Antibody substitutions against an AlpA family phage regulatory protein

The starting design is an antibody Fv, made of heavy chain (HC) and light chain (LC) variable domains, that the prediction cannot place on its target with any confidence. That target is an AlpA family phage regulatory protein from Pseudomonadota, or possibly one domain of it.

Target sequence: MPFHLPPPTNLDTLPNGCLIPVRDVARYTGIAIPTIWRWSASGRFPRAIRIGSRCTRWRIHEVRAWISDPTGWGTPHATEDSQ

Starting design: VH: QVQLQQSDAELVKPGASVKISCKASGYTFTSKGMHWVKQKPEQGLEWIGYIHPSKGSIKYNEKFKGKATLTADKSSSTAYMQLNSLTSEDSAVYFCKMGITGYWGQGTTLTVSS VL: DIVMTQSQKFMSTSLGNRVSVTCKASQNIFVLLAWFQQKPGQSPKTLIYSASTRASGVPDRFTGSGSGTDFTLTINNVQSEDLAEYFCQQYFSAPYTFGGGTKLEIK

Predicted starting complex, target first:
């Protein structure tokens, strides 16, 4: 089989069941990778799914849902220090 | 079809309170936050706050704390906003909206006249 | 609070033209920006969310672009029904503030 470089993933056409790596989450959301990890861990962003010991992915349908309404994840976006 | 049906226009005196309702249909009421927005004539839009029916979380714009109280009734799929101690500055059209990016209600006009 | 600035309050164009409405955030909001259309006498309608994703039923002549602080709504092939006011809103951090609006007139 001839060698081919993988094309960039067209994230808009992926089925809702697809799992995407952090680099694709960053492309889709515009959020820096360290922020994705931090927010996923704190519940502000959809949680990562571990596949085996060293592979993590996100459900694209949750990423899409978060983008359209982030108030569905974690506590409300807090800006108050008095809380 | 998603629909947000708001209660009828209100004409009230200063110092009174009103409770505006927003009945949701066509989606799972508990799956999204219900947001409230104020629009004065010939002016922009102001975000008042949201309530998330299933999570019970509520967030207010500081400008509206003490003025607005948000509640939700899951059994009737209805969100409410009560506005207290009304003044002429509260005269506006008030919208509910499903989530940040979802559908808007038709608006409820509030007129506070002395 | 994050200030959203739409520097042009009024714009005028002709049918078939392309127009761009701009929106600037006072700090990084990533892609957490939505665009709304409000026709005279109507409630607002969501056009774009996530800076560039069209809401269901929105014609593809409406496109959104930008990230961070600078955002643009582009209307290609302007139609008579596009007579409206256009607002941006950030939803990164409460209070979820709106831009001041841009009224599009079609001549």
């Amino acid at each position: 089989m001839p060698f081919h470089l993988p094309p960039p993933t067209n994230l808009d056409t992926l089925p809702n069941g697809c799992l995407i790596p952090v680099r694709d989450v960053a492309r889709y959301t515009g959020i820096a990778i360290p922020t994705i990890w931090r927010w996923s861990a704190s519940g502000r962003f959809p949680r990562a799914i571990r596949i085996g010991s060293r592979c993590t992915r996100w459900r694209i349908h949750e990423v899409r849902a978060w983008i359209s309404d982030p108030t569905g994840w974690g506590t409300p976006h807090a800006t108050e220090d008095s809380q | 079809q998603v629909q947000l049906q708001q209660s009828d226009a209100e004409l009230v005196k200063p110092g009174a309170s009103v409770k505006i309702s927003c009945k949701a249909s066509g989606y799972t009421f508990t799956s999204k936050g219900m947001h409230w927005v104020k629009q004065k004539p010939e002016q922009g839009l102001e975000w008042i706050g949201y309530i998330h029916p299933s999570k019970g979380s509520i967030k207010y714009n500081e400008k509206f704390k003490g003025k607005a109280t948000l509640t939700a009734d899951k059994s009737s799929s209805t969100a409410y906003m009560q506005l207290n101690s009304l003044t002429s500055e509260d005269s506006a059209v008030y919208f509910c909206k499903m989530g940040i990016t979802g559908y808007w209600g038709q608006g409820t006009t509030l007129t506070v006249s002395s | 609070d994050i200030v959203m600035t739409q520097s042009q309050k009024f714009m005028s164009t002709s049918l078939g033209n392309r127009v761009s409405v701009t929106c600037k955030a006072s700090q990084n909001i990533f892609v957490l920006l939505a665009w709304f259309q409000q026709k005279p006498g109507q409630s607002p309608k969501t056009l774009i969310y996530s800076a560039s994703t069209r809401a269901s039923g929105v014609p593809d002549r409406f496109t959104g672009s930008g990230s961070g602080t600078d955002f643009t709504l582009t209307i290609n092939n302007v139609q008579s029904e596009d007579l409206a006011e256009y607002f941006c809103q950030q939803y990164f951090s409460a209070p979820y503030t709106f831009g001041g609006g841009t009224k599009l007139e079609i001549k």

Structures and outcomes here are computed rather than measured, with changes in binding reflecting how a model judges each variant's interface. Numbering is sequential along each chain rather than by an antibody scheme, and residues without an HC or LC label belong to the target. Each variant is built on, and compared with, the current lead, initially the starting design.

1. HC H35K in CDR-H1 is combined with HC Y50I and HC K55T in CDR-H2, none of which has an identifiable partner yet. The variant ranks worse. Its placement is also uncertain, so contacts cannot explain the drop.

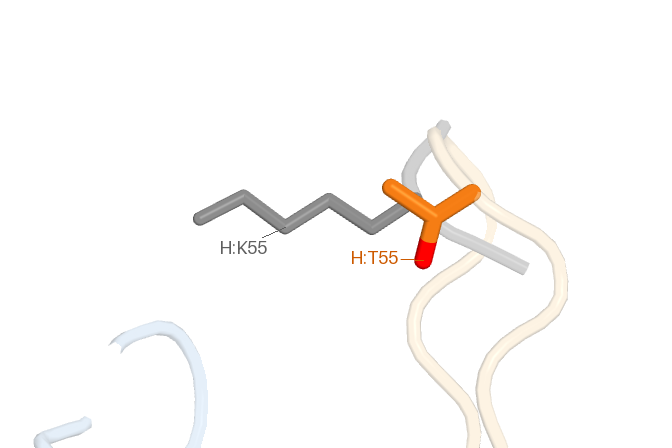
HC K55T, with the old binder laid onto the new pose and no target residue near enough to draw; close-ups show old side chains in gray, new ones in orange and target residues in blue. In every panel, a dashed line is a polar contact in that particular model; the discussion ignores those that don't recur across predictions.

2. LC F30I replaces a CDR-L1 aromatic, whose contacts are unknown, with a branched aliphatic side chain. The substitution is predicted to be neutral, and the antibody still has no dependable position.

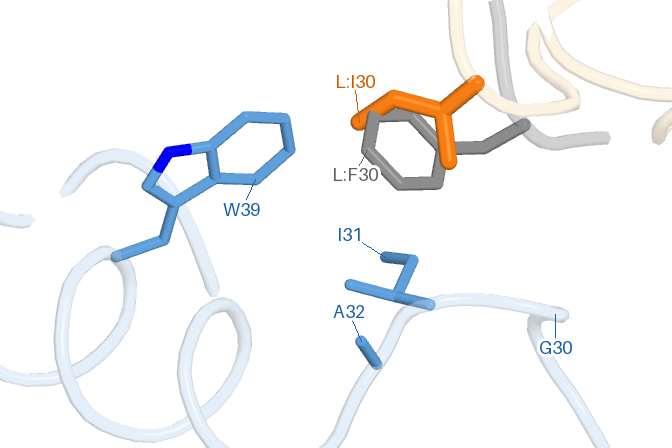
LC F30I with target G30, I31, A32 and W39.

3. LC Y91N puts a small amide in place of a CDR-L3 tyrosine, again with no known partner. This variant comes out behind in the prediction. It offers no trustworthy structure from which to read a cause.

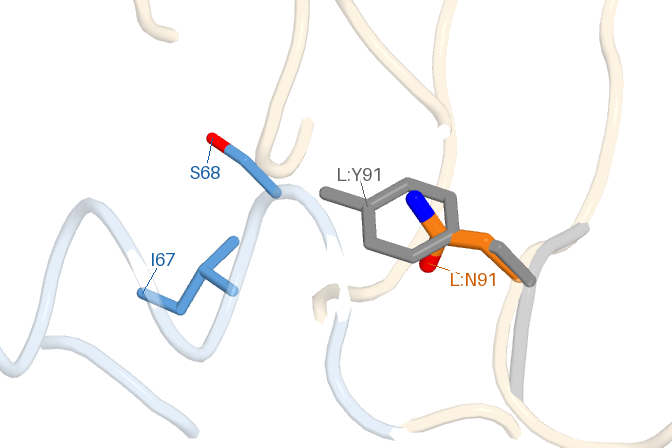
LC Y91N with target I67 and S68, the old binder laid onto the new pose.

4. LC T53F adds an aromatic ring to CDR-L2, where the threonine has no assignable contact. The result is a better predicted binder and becomes the current lead. A definite pose emerges, with LC F53 resting against Y28 in a target helix. The ring probably supplies a broad nonpolar surface that threonine lacks, helping to anchor the antibody.

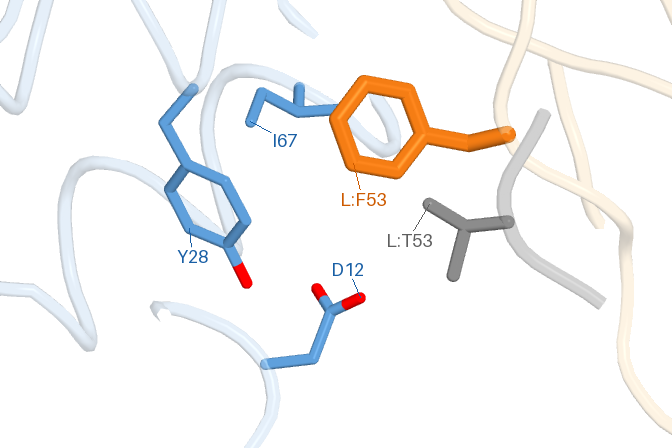
LC T53F with target D12, Y28 and I67.

5. HC T28N in CDR-H1 accompanies LC L32D in CDR-L1 and LC F92W in CDR-L3. HC T28 has no consistent partner, but LC L32 lies against W39 and W66, while LC F92 packs against W39 and R44 and hydrogen-bonds to R44 through its backbone. The variant ranks far worse, and the pose becomes unreliable. Burying aspartate against tryptophans is a plausible cause, although the bulkier LC W92 could also contribute.

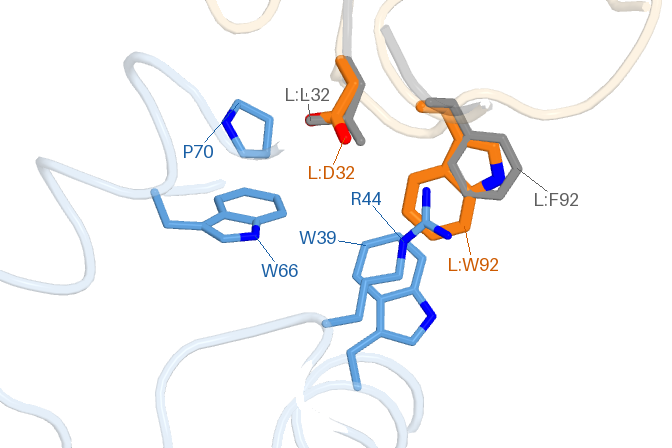
LC F92W and LC L32D with target W39, R44, W66 and P70, the variant laid onto the earlier design's pose.

6. Next come HC K55R, LC S50I in CDR-L2 and LC Y91E. HC K55 has no lasting contact, LC S50 grazes I67, and LC Y91 leans on P70. Together they are predicted to be neutral. HC R55 hydrogen-bonds to the G72 backbone, LC I50 packs against T29, W66 and I67, and LC L32 reaches P70. However, LC E91 only skims P70 and T71, and HC Y50 leaves T71, so gains and losses may cancel.

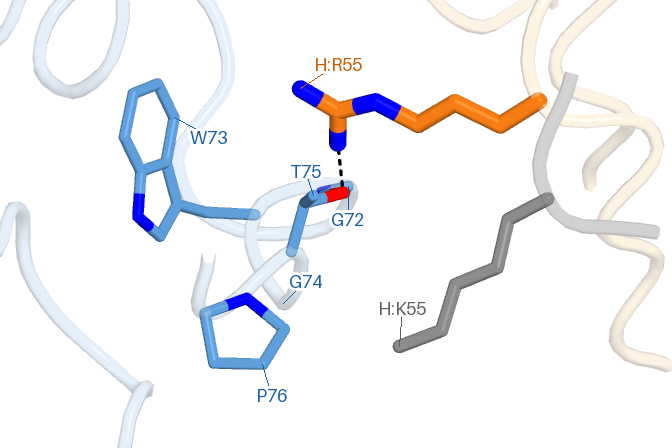
HC K55R with target G72, W73, G74, T75 and P76.

7. LC Y96M changes a CDR-L3 residue that sits against T71. Predicted binding is about the same. Methionine keeps that contact, though LC V31 slips off G30, suggesting that this spot needs nonpolar surface more than it needs a ring.

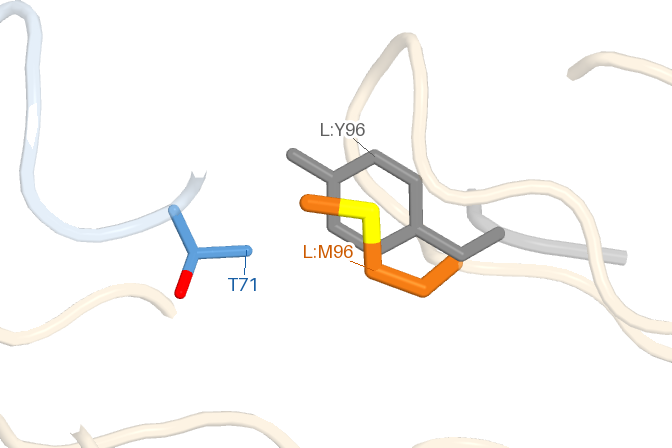
LC Y96M with target T71.

8. HC S31N in CDR-H1 and HC S57Q in CDR-H2 replace serines with no regular partner, while LC S50V replaces the one grazing I67. The variant ranks level with the current lead. HC N31 stays unengaged, HC Q57 hydrogen-bonds to the G74 backbone, and LC V50 packs against I67. Added contacts need not help, perhaps because an exposed hydrogen bond merely replaces one to water.

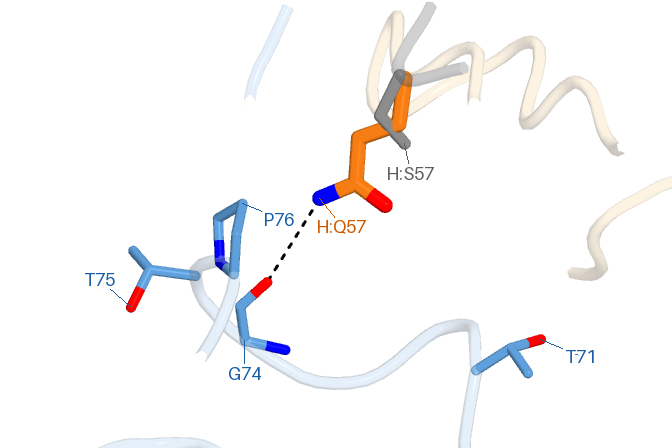
HC S57Q with target T71, G74, T75 and P76.

9. HC I100L in CDR-H3 joins LC F30Q and LC V31R in CDR-L1. HC I100 brushes S68 and D69, LC F30 lies against T35 and W39, and LC V31 against G30. The combination comes out ahead in the prediction and is carried forward.

The pose shifts, and HC L100 packs against P70 while forming a backbone-to-backbone hydrogen bond with S68. LC Q30 hydrogen-bonds to T35 and the A32 backbone. LC R31 keeps the G30 packing, pairs its backbone with that of G30, and bonds to the A26 and R27 backbones. Elsewhere, HC T101 and LC S50 bond to the backbones of I67 and Y28, respectively, and LC L32 meets I31, while LC F92 loses its R44 packing. Long polar side chains seem to suit the exposed backbone around the target's G30 loop, but no single substitution can take the credit.

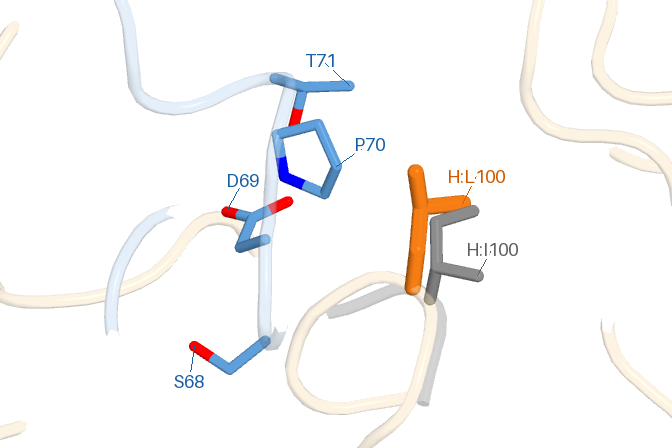
HC I100L with target S68, D69, P70 and T71, the old binder laid onto the new pose.

10. LC S52A removes a hydroxyl from a CDR-L2 residue with no persistent target contact. The prediction is essentially unchanged. Alanine finds no partner either, as expected of a peripheral position.

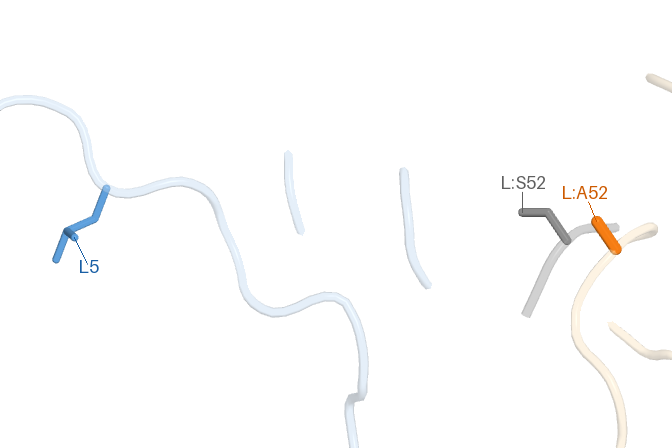
LC S52A with target L5.

11. HC K32H in CDR-H1, HC T101L in CDR-H3 and LC Y49L in the framework are tried together. HC K32 lightly touches S68 and D69, HC T101 hydrogen-bonds to the I67 and S68 backbones, and LC Y49 packs against I67. The variant comes out neither ahead nor behind. In a shifted pose, HC H32 packs against and bonds to S68, while both new leucines make only glancing contact. HC L100 trades its S68 backbone bond for one to D69, and LC L32 leaves I31. The histidine may offset what is lost.

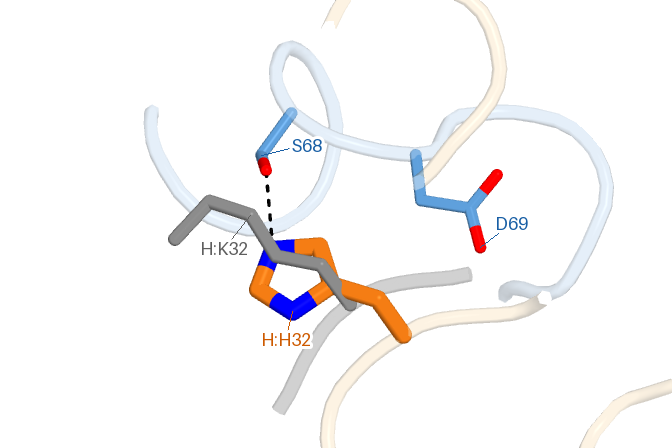
HC K32H with target S68 and D69.

12. HC S57I places a branched hydrophobic side chain in CDR-H2, where serine has no stable contact. It is predicted to be strongly beneficial, and the variant becomes the current lead. HC I57 settles against G72 and the pose moves. HC Y50 now packs against D69 and hydrogen-bonds to both D69 and the G72 backbone, while HC H35 gives up its bonds to D69 and T71, and HC T101 its bond to I67.

Glycine leaves its backbone exposed, so isoleucine can probably lie close and help seat this target loop against HC Y50. Glutamine here showed no such benefit, though it came with other substitutions on an earlier lead.

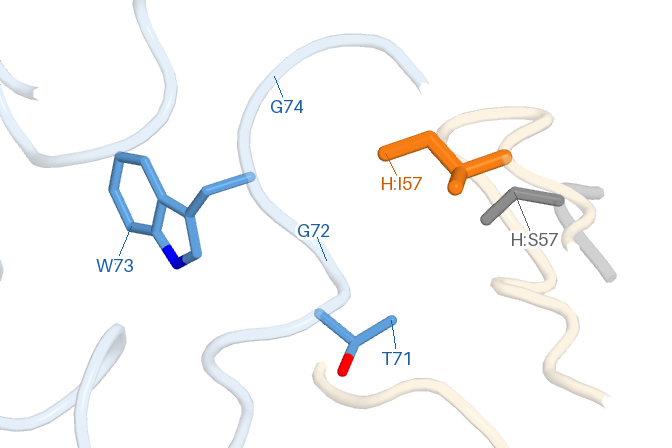
HC S57I with target T71, G72, W73 and G74.

13. HC G33A adds a methyl group to a CDR-H1 residue whose backbone hydrogen-bonds to D69. The variant is a much poorer predicted binder. That bond survives, and HC K32 gains a contact with S68, as do HC H35 and HC L100 with T71. Yet HC Y50 loses its D69 contacts and its bond to G72. Even a methyl group apparently disturbs the close fit of this loop.

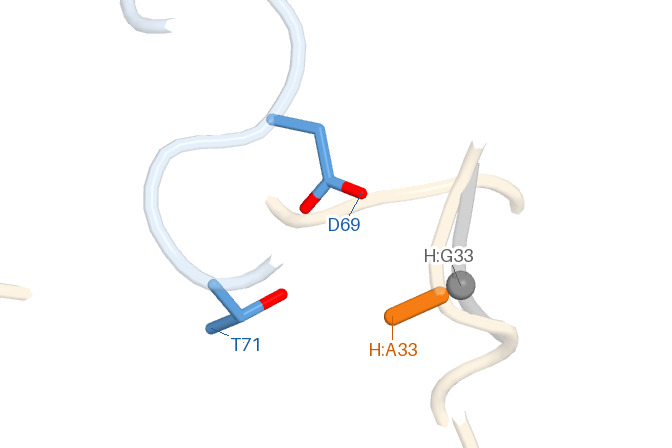
HC G33A with target D69 and T71, the old binder laid onto the new pose.

14. HC G33K gives the same glycine, bonded to acidic D69, a long positive side chain. It falls far behind in the prediction, and the antibody can no longer be placed reliably. Taken with alanine, this suggests there is no room for a side chain, even one of complementary charge.

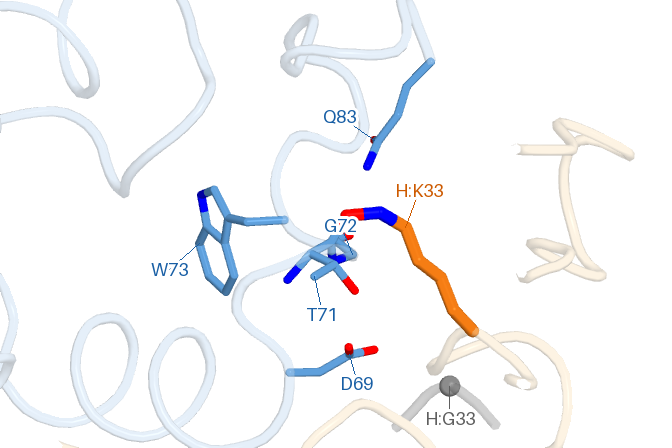
HC G33K with target D69, T71, G72, W73 and Q83.

15. HC S31G, HC Y50E and LC S50R are combined. HC S31 skims D69, HC Y50 packs against D69, T71 and G72 with hydrogen bonds to D69 and G72, and LC S50 bonds to the T29 backbone. The set is predicted to be strongly deleterious, and no clear pose remains. Losing the tyrosine while placing a negative charge beside D69 is a likely cause, though the other substitutions may share it.

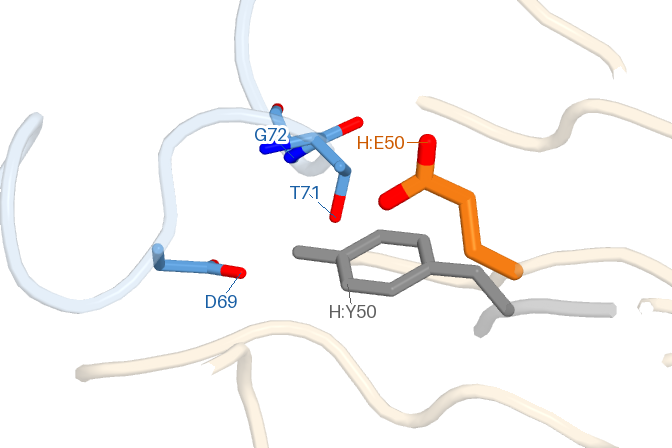
HC Y50E with target D69, T71 and G72.

16. LC F53Y is joined by LC F92I and LC S93D in CDR-L3. LC F53 rests on Y28, LC F92 packs against W39 and bonds to R44 through its backbone, and LC S93 just reaches R44. This variant ranks worse. LC Y53 covers R27 and Y28, LC D93 forms a salt bridge with R44, and LC S50 bonds to the Y28 backbone. LC I92 keeps its backbone bond but loses W39, and HC H35 leaves T71. The lost packing may be worth more than the salt bridge.

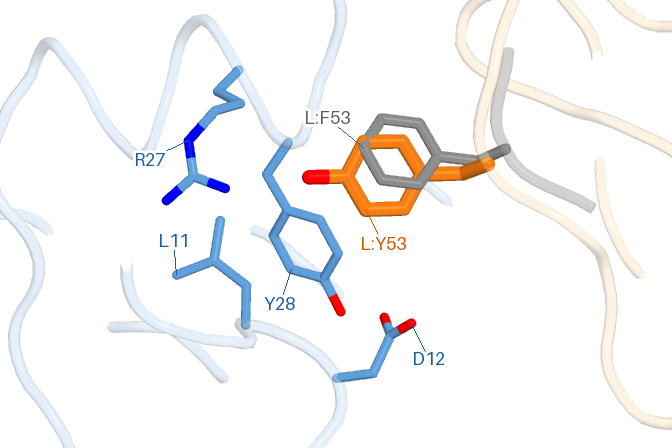
LC F53Y with target L11, D12, R27 and Y28.

17. HC Y50N, HC L100W and HC T101N all face the target's I67–G72 stretch. HC Y50 holds D69, T71 and G72, HC L100 packs against P70 and bonds to the S68 backbone, and HC T101 brushes I67 and S68. The variant comes out far behind in the prediction. HC W100 packs along D69–T71 and bonds to D69 and T71, and HC N101 meets S68, but HC N50 hardly reaches T71. HC H52 and HC K55 gain G72 packing, while HC K32 leaves D69 and HC K59 leaves T71. The new contacts seemingly cannot replace the tyrosine's, and the tryptophan's bulk may itself be costly.

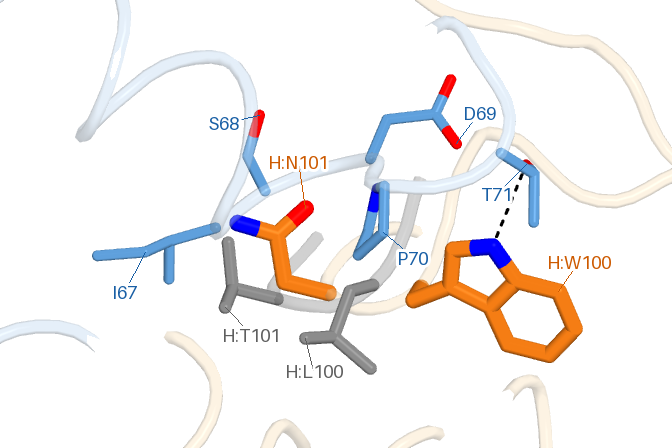
HC L100W and HC T101N with target I67, S68, D69, P70 and T71.

18. HC L100F alone enlarges the residue that packs against P70 and pairs with the S68 backbone. It is a poorer predicted binder. Phenylalanine keeps both interactions, but HC K32 loses its packing against D69. The contacts explain little, though a rigid ring may fit less comfortably than leucine.

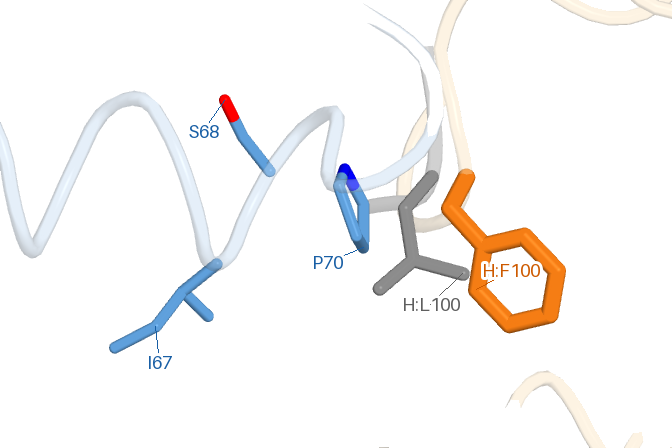
HC L100F with target I67, S68 and P70.

The best design overall is variant 12, which carries HC S57I, HC I100L, LC F30Q, LC V31R and LC T53F. It is a far better predicted binder than the start, with a confidently modelled interface.

Final design: VH: QVQLQQSDAELVKPGASVKISCKASGYTFTSKGMHWVKQKPEQGLEWIGYIHPSKGIIKYNEKFKGKATLTADKSSSTAYMQLNSLTSEDSAVYFCKMGLTGYWGQGTTLTVSS VL: DIVMTQSQKFMSTSLGNRVSVTCKASQNIQRLLAWFQQKPGQSPKTLIYSASFRASGVPDRFTGSGSGTDFTLTINNVQSEDLAEYFCQQYFSAPYTFGGGTKLEIK

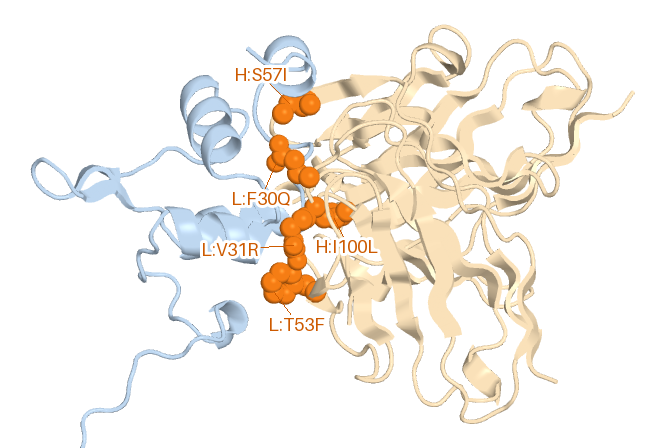
The whole final complex, with the target pale blue, the binder pale orange and side chains that differ from the start as orange spheres.

Against this target, the predictions favor a close fit around the D69–G72 loop: glycine at HC 33, tyrosine at HC 50 for both packing and hydrogen bonds, hydrophobic isoleucine at HC 57 over G72, and leucine at HC 100 against P70. On the LC, they favor an aromatic at position 53 against Y28, and appear to favor hydrophobic residues at 32 and 92 against W39. Glutamine at LC 30 and arginine at LC 31 seem to suit the G30–T35 region, although they were only tested together with HC I100L.

The predictions most clearly disfavor a side chain at HC 33, and they also disfavor an aromatic at HC 100. Evidence from combined substitutions further argues against replacing HC Y50, putting a charge at LC 32, or trading W39 packing for a salt bridge to R44.